# Changing a minibinder against ribonuclease P protein component 4

The target is ribonuclease P protein component 4 from TACK group archaea, a subunit of the enzyme that trims precursor tRNA. The site spans helices, strands and loops, and mixes hydrophobic side chains with positively charged ones.

Target sequence: MGFKVKRRRIDKRSVAEELMKLMTLSLNHGGNLKLADRYVELARGLSMKSRVRITKRMKHFICRGCKRVLIPGVTARFRVRTKREKHIAVTCLRCGHIHRRILP

Starting binder, 73 residues in three helices: QRLMSLEEIKSKILRILSIYYKMIKESKNDEEEDRIFRAQERKYEELRKEAGISRREFNPLQLDVMMEFLASQ

This is the structural model for those sequences.
């Protein structure tokens, strides 16, 4: 006969939805960059505390160098490059970090 | 004030992307490639102004077309 201890579970779907919402708000606040960056900070903090990961799709909009939001045409420059293999080069216009996005 | 349909804007983005993609592939060095990129970016800005939309509206359209184009290559 064994004892079972019921553990509380974090509602990971609800957290994942909140992470998506925060990242979407960040991308849509290009007119207020401090607020846009604050939404990314909140998303990263929630992700760490809840241990629910920000999706790869959304992580592509967080600069790996300065951790601020990559908003196309506002804080990030996107270029299609073809040398060696096709990819999108994403340059953070704030810190200069370059990200390579290899596509199928 | 928007002066073009979304379909027309995306079609023109695709045309610009297609032309400049060939030029980038054929470029001989980094300096030439950078000149071509800057020209492409000027063409996008001209289109955005002609369409009468903000960068916030234009940039997602450009990214969508870019992703679709690369997937088809």
């Amino acid at each position: 006969m064994g004892f079972k201890v019921k553990r509380r579970r974090i509602d990971k779907r609800s957290v994942a939805e909140e992470l998506m919402k925060l990242m979407t708000l960040s991308l849509n606040h290009g007119g207020n960059l401090k607020l846009a960056d604050r939404y990314v900070e909140l998303a990263r903090g929630l992700s760490m505390k809840s241990r629910v990961r920000i999706t790869k799709r959304m992580k592509h909009f967080i600069c790996r160098g300065c951790k601020r939001v990559l908003i196309p045409g506002v804080t990030a420059r996107f270029r299609v490059r073809t040398k060696r293999e096709k990819h999108i080069a994403v340059t953070c216009l704030r810190c200069g970090h370059i990200h390579r996005r290899i596509l199928p | 004030q928007r002066l073009m349909s979304l379909e027309e804007i995306k079609s023109k983005i695709l045309r610009i992307l297609s032309i400049y993609y060939k030029m980038i592939k054929e470029s001989k060095n980094d300096e030439e490639e950078d000149r071509i990129f800057r020209a492409q970016e000027r063409k996008y800005e001209e289109l955005r102004k002609e369409a009468g939309i903000s960068r916030r509206e234009f940039n997602p359209l450009q990214l969508d077309v870019m992703m679709e184009f690369l997937a088809s290559q």

Every structure and binding outcome here is computed rather than measured. Each round changes the current lead, meaning the best binder so far, and is judged against it.

## Round 1: p.Arg38Ala

Problem: Binder Arg38, in helix 2, only grazes target Arg79. What is p.Arg38Ala likely to do to predicted binding?

Solution: Likely diminish it. The variant cannot be placed confidently on the target, which the loss of so faint a contact does not explain.

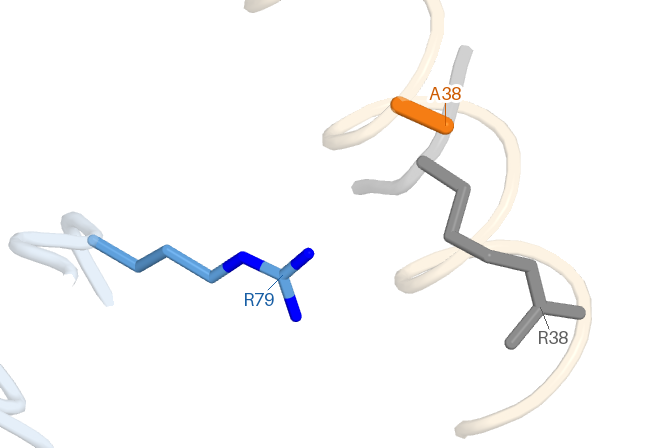
The p.Arg38Ala change beside target Arg79, with the old side chain gray, the new one orange and target residues blue. Each close-up shows one of several predicted models, with close polar atoms joined by dashes; the text counts only contacts that most of the models share.

## Round 2: p.Arg56Met

Problem: Binder Arg56, in helix 3, brushes target Asn28, His29 and Gly30. Does p.Arg56Met improve complementarity at the interface?

Solution: Yes, predicted binding improves, and this becomes the current lead. The binder shifts, with Met56 resting against target Thr24 and Met58 and making a backbone hydrogen bond to Asn28. Salt bridges from helix 2 also rearrange. An uncharged, flexible side chain probably suits this largely nonpolar patch better.

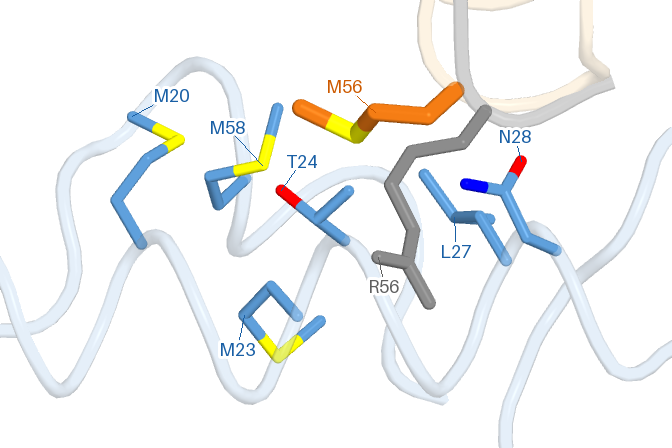
The p.Arg56Met change near target Thr24, Asn28 and Met58, with the old binder laid onto the new pose.

## Round 3: p.Leu70Phe

Problem: Binder Leu70, late in helix 3, sits against target Val80, Lys86, His87 and Leu103. Is binding preserved, improved or reduced following p.Leu70Phe?

Solution: Reduced, in the prediction, and no reliable complex emerges. Phenylalanine is also hydrophobic, but its rigid ring may fit poorly here.

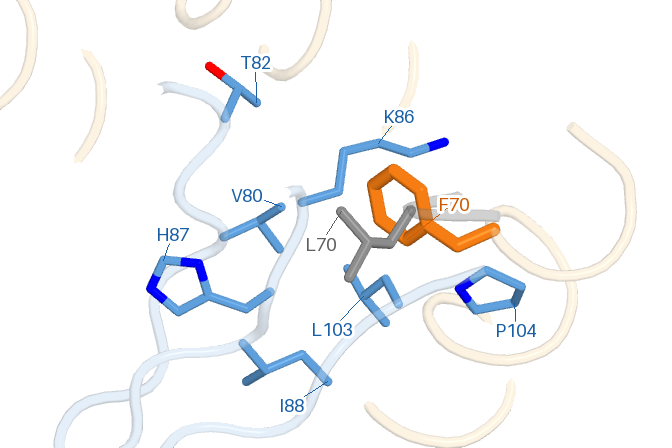
The p.Leu70Phe change among target Val80, Lys86, His87 and Leu103.

## Round 4: p.Asn59Leu/p.Leu63Lys

Problem: In binder helix 3, Asn59 touches target Phe61 and Pro72, while Leu63 touches target His60 and Phe78. Is p.Asn59Leu/p.Leu63Lys an improvement or a regression?

Solution: A large predicted regression, with no dependable binding position. Burying lysine's charge against aromatic residues could be costly, although this round cannot separate the two changes.

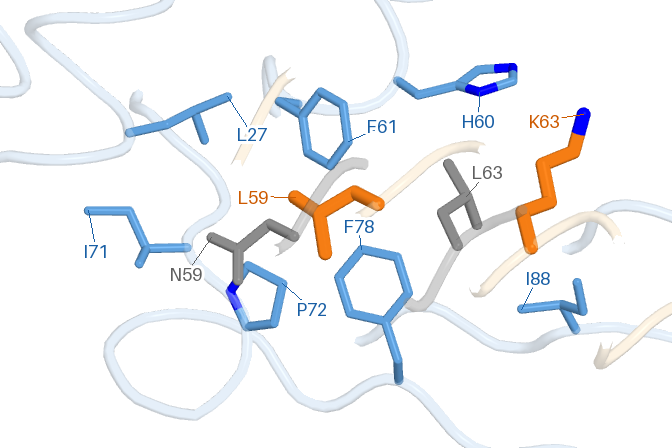
The p.Asn59Leu/p.Leu63Lys changes near target His60, Phe61, Pro72 and Phe78.

## Round 5: p.Phe37Asn/p.Leu70Phe

Problem: Binder Phe37, in helix 2, lies against target Arg77 and Arg79, and binder Leu70 against target Val80, Lys86, His87 and Leu103. What is the binding outcome of p.Phe37Asn/p.Leu70Phe?

Solution: A predicted reduction, leaving the binder's placement uncertain. Since p.Leu70Phe is unfavorable alone, this says little about Asn37.

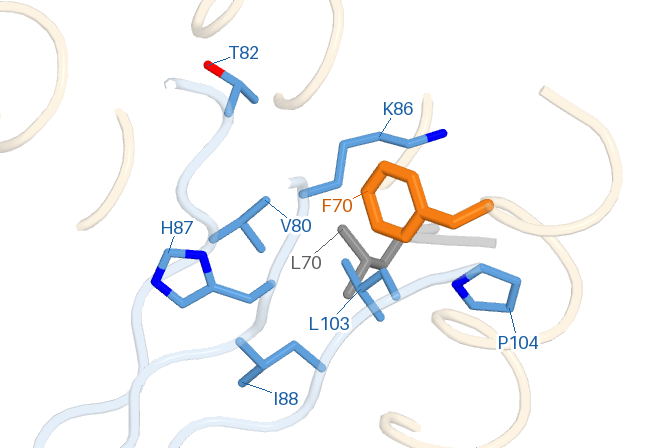
The p.Leu70Phe change beside target Val80, His87 and Leu103.

## Round 6: p.Arg38Ala

Problem: In the current lead, which now carries Met56, Arg38 makes no consistent target contact. Does p.Arg38Ala represent an improvement here?

Solution: No, a large predicted regression, without a trustworthy pose. Direct contacts do not explain it; arginine may instead support the binder's own structure.

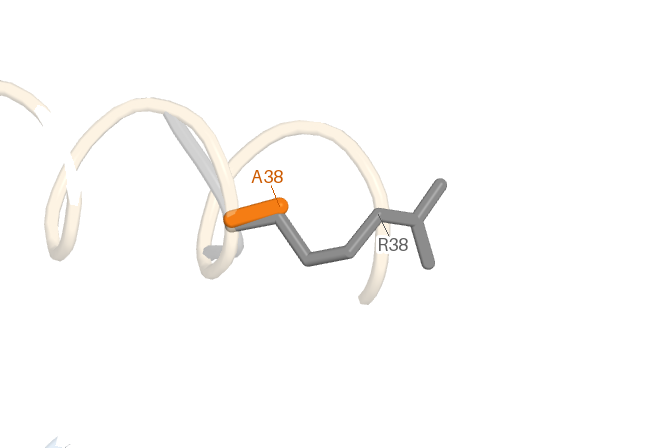
The p.Arg38Ala variant laid onto the earlier design's pose, with no target residue close enough to draw.

## Round 7: p.Phe37Glu/p.Met56Phe

Problem: Binder Phe37 touches target Arg77 and Arg79, and binder Met56 contacts target Thr24, Asn28 and Met58. What is p.Phe37Glu/p.Met56Phe likely to do to predicted binding?

Solution: Likely enhance it, so both changes carry forward. Glu37 forms salt bridges with both arginines, although binder Asp34 loses its bridge to target Arg77. Phe56 keeps methionine's contacts and adds target Met20. Charge pairing, broader hydrophobic contact or both could account for the gain.

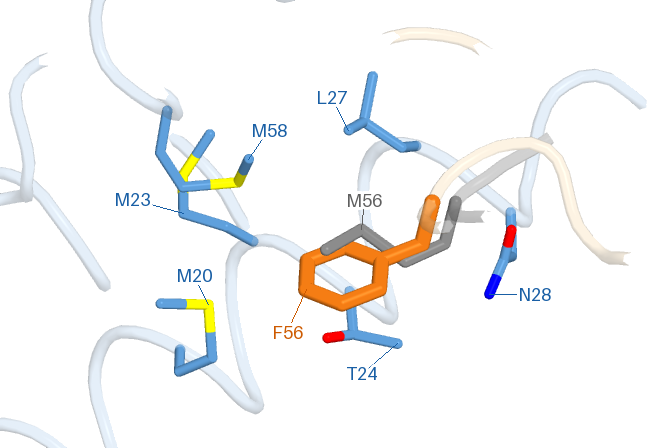
The p.Met56Phe change near target Met20, Thr24, Asn28 and Met58.

## Round 8: p.Leu63Thr/p.Leu70Met

Problem: Binder Leu63 meets target His60 and Phe78, and binder Leu70 meets target Val80, His87, Ile88 and Leu103. Does p.Leu63Thr/p.Leu70Met improve complementarity?

Solution: No, predicted binding worsens sharply, and no convincing arrangement appears. Threonine is smaller and more polar than leucine, and methionine more flexible, so either might loosen the packing.

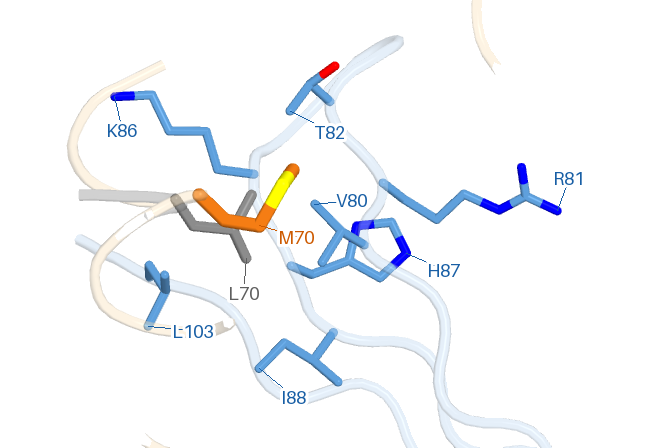
The p.Leu70Met change near target Val80, Ile88 and Leu103, with the variant laid onto the earlier design's pose.

## Round 9: p.Leu61Gln

Problem: Binder Leu61, in helix 3, just reaches target Arg57. Is binding preserved, improved or reduced following p.Leu61Gln?

Solution: Greatly reduced, as modelled. Gln61 has no lasting target contact, but that small difference hardly explains so large a drop.

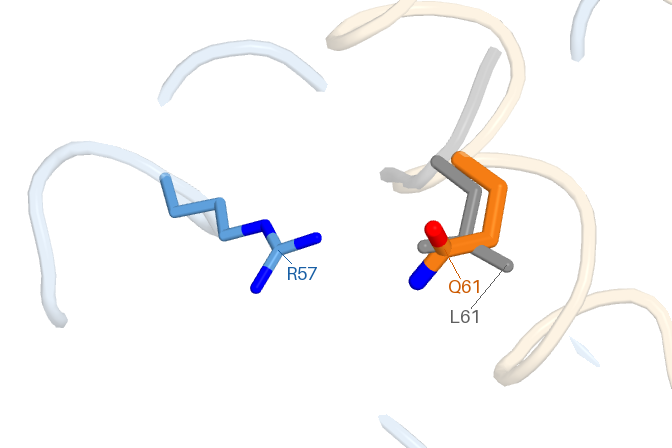
The p.Leu61Gln change beside target Arg57.

## Round 10: p.Asn59Leu

Problem: Binder Asn59 rests on target Phe61 and Pro72. Is p.Asn59Leu alone an improvement or a regression?

Solution: A predicted improvement, and it is kept. Leu59 retains both contacts and adds target Phe78, while binder Glu37 loses its bridge to target Arg77. Leucine probably matches these nonpolar rings better than an amide does. This also points to Lys63 as the likely liability in round 4.

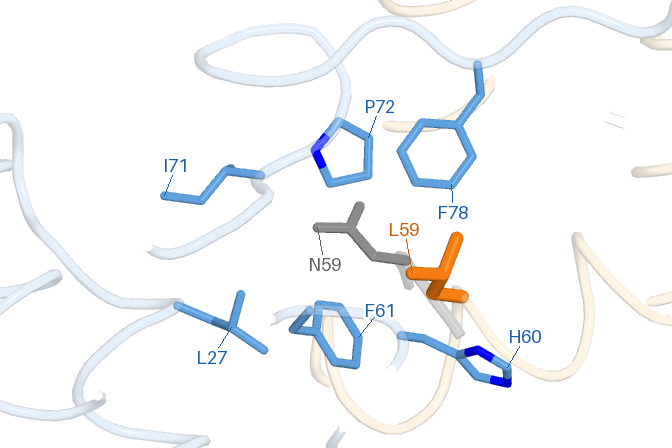
The p.Asn59Leu change among target Phe61, Pro72 and Phe78.

## Round 11: p.Leu70Arg

Problem: Binder Leu70 contacts target Val80, Lys86, His87 and Leu103. What is the binding outcome of p.Leu70Arg?

Solution: A large predicted reduction, with the pose unresolved. A positive charge is probably unwelcome among nonpolar side chains and beside target Lys86.

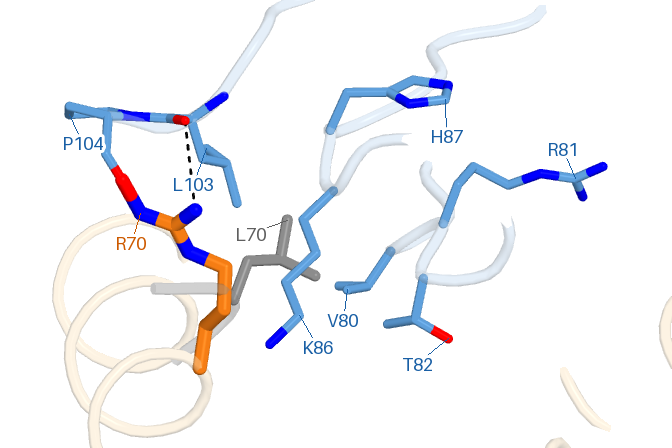
The p.Leu70Arg change near target Val80, Lys86 and Leu103.

## Round 12: p.Arg55Glu

Problem: Binder Arg55, in helix 3, leans on target Leu27 and hydrogen-bonds to its backbone. Does p.Arg55Glu represent an improvement?

Solution: No, a steep predicted regression, with no reliable placement. Glutamate is shorter and cannot donate a hydrogen bond to a backbone carbonyl, which plausibly removes an anchor.

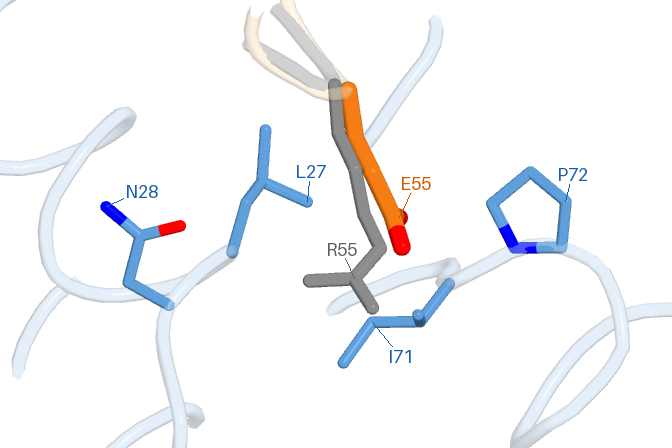
The p.Arg55Glu change near target Leu27 and Asn28, with the variant laid onto the earlier design's pose.

## Round 13: p.Gln40Met

Problem: Binder Gln40, in helix 2, has no regular partner on the target. What is p.Gln40Met likely to do to predicted binding?

Solution: Likely enhance it, and the change is retained. Met40 lightly touches target Val80. Binder Glu37 trades its salt bridge with target Arg79 for a hydrogen bond to the Val80 backbone. Methionine's own contact is slight, so the benefit may partly come from neighbors resettling.

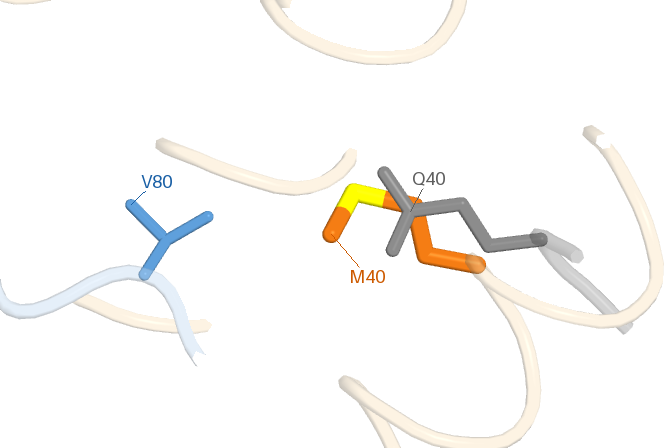
The p.Gln40Met change beside target Val80.

## Round 14: p.Glu37Asn/p.Phe56Met

Problem: Binder Glu37 touches target Arg79 and Val80, hydrogen-bonding to the latter's backbone. Binder Phe56 contacts target Met20, Thr24, Leu27, Asn28 and Met58. Does p.Glu37Asn/p.Phe56Met improve complementarity?

Solution: Yes, predicted binding improves, and both changes enter the current lead. Asn37 keeps the hydrogen bond, suggesting that charge is dispensable there. Met56 settles among target Met20, Met23, Leu27, Arg57 and Phe61, with a backbone hydrogen bond to Arg57, and binder Met40 now presses against target Val80. Methionine's flexibility may help, but neither change is isolated.

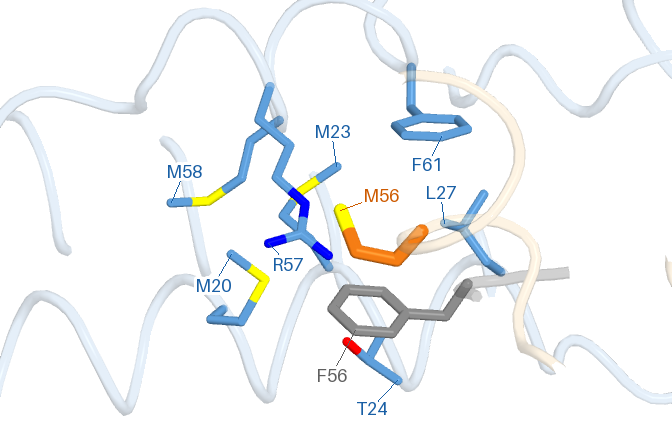
The p.Phe56Met change among target Met20, Met23, Leu27, Arg57 and Phe61.

## Round 15: p.Leu70Lys

Problem: Binder Leu70 touches target His87 and Leu103 and makes a backbone hydrogen bond to Lys86. Is binding preserved, improved or reduced following p.Leu70Lys?

Solution: Reduced, by prediction. Lys70 finds no stable partner, and binder Leu63 and Met67 lose contact with target Ile88. The charged side chain may favor solvent, loosening this end of the helix.

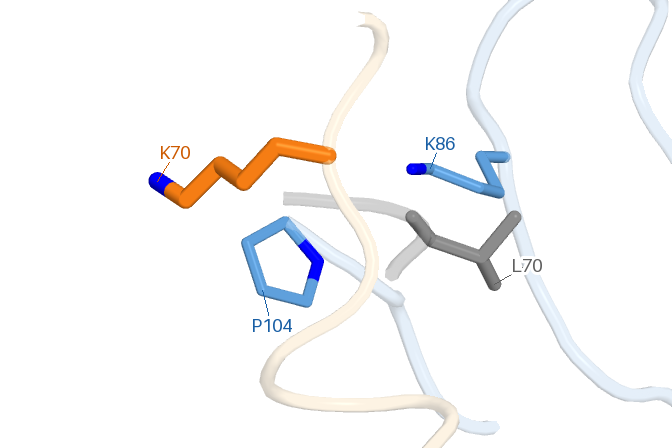
The p.Leu70Lys change near target Lys86 and Pro104, with the old binder laid onto the new pose.

## Round 16: p.Met67Ile

Problem: Binder Met67, in helix 3, lies against target Ile88 and Leu103. Is p.Met67Ile an improvement or a regression?

Solution: Neither; predicted binding is about on par, and Met67 stays. Ile67 touches target Arg101 and Leu103. Binder Leu70 gains target Val80 and Ile88 as binder Leu63 loses Ile88, so the exchanges may cancel.

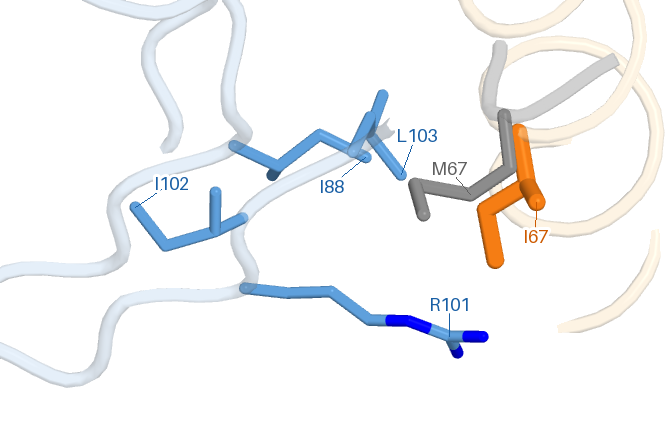
The p.Met67Ile change near target Ile88, Arg101 and Leu103.

## The final design and what the target wants

The best design comes from round 14. It carries p.Phe37Asn/p.Gln40Met/p.Arg56Met/p.Asn59Leu, has a confidently modelled interface and is predicted to bind far better than the start.

Final sequence: QRLMSLEEIKSKILRILSIYYKMIKESKNDEEEDRINRAMERKYEELRKEAGISRMEFLPLQLDVMMEFLASQ

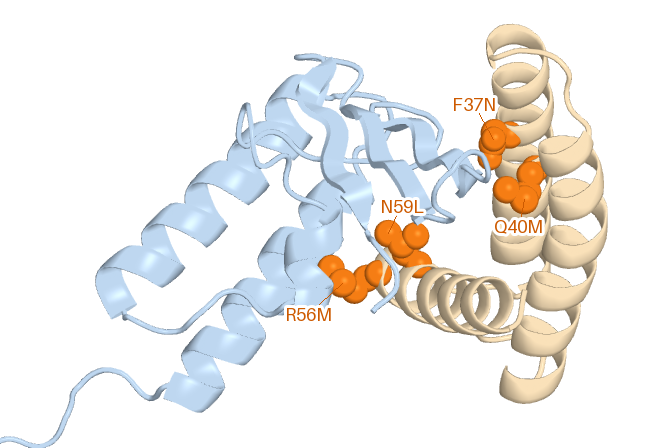
The final complex, with the target pale blue, the binder pale orange and side chains that differ from the start as orange spheres.

The predictions favor a hydrophobic face on binder helix 3. Met56 fits the target's helical patch, Leu59 covers target Phe61 and Phe78, and binder Leu63, Met66, Met67 and Leu70 extend the face toward target Ile88 and Leu103. Isoleucine is tolerated at position 67. Binder Arg55 supplies a hydrogen bond to the backbone of target Leu27.

On helix 2, they favor methionine at position 40 and a side chain at 37 that can hydrogen-bond to the backbone of target Val80. Binder Glu33, Asp34 and Glu41 pair with target Arg81, Arg79 and Arg77, respectively, although no round tests these acids.

The predictions argue against positive charge or phenylalanine at binder position 70, glutamate at 55 and probably polar residues at 63. They also favor keeping binder Arg38 and Leu61, which show that a residue with little target contact is not necessarily free to change.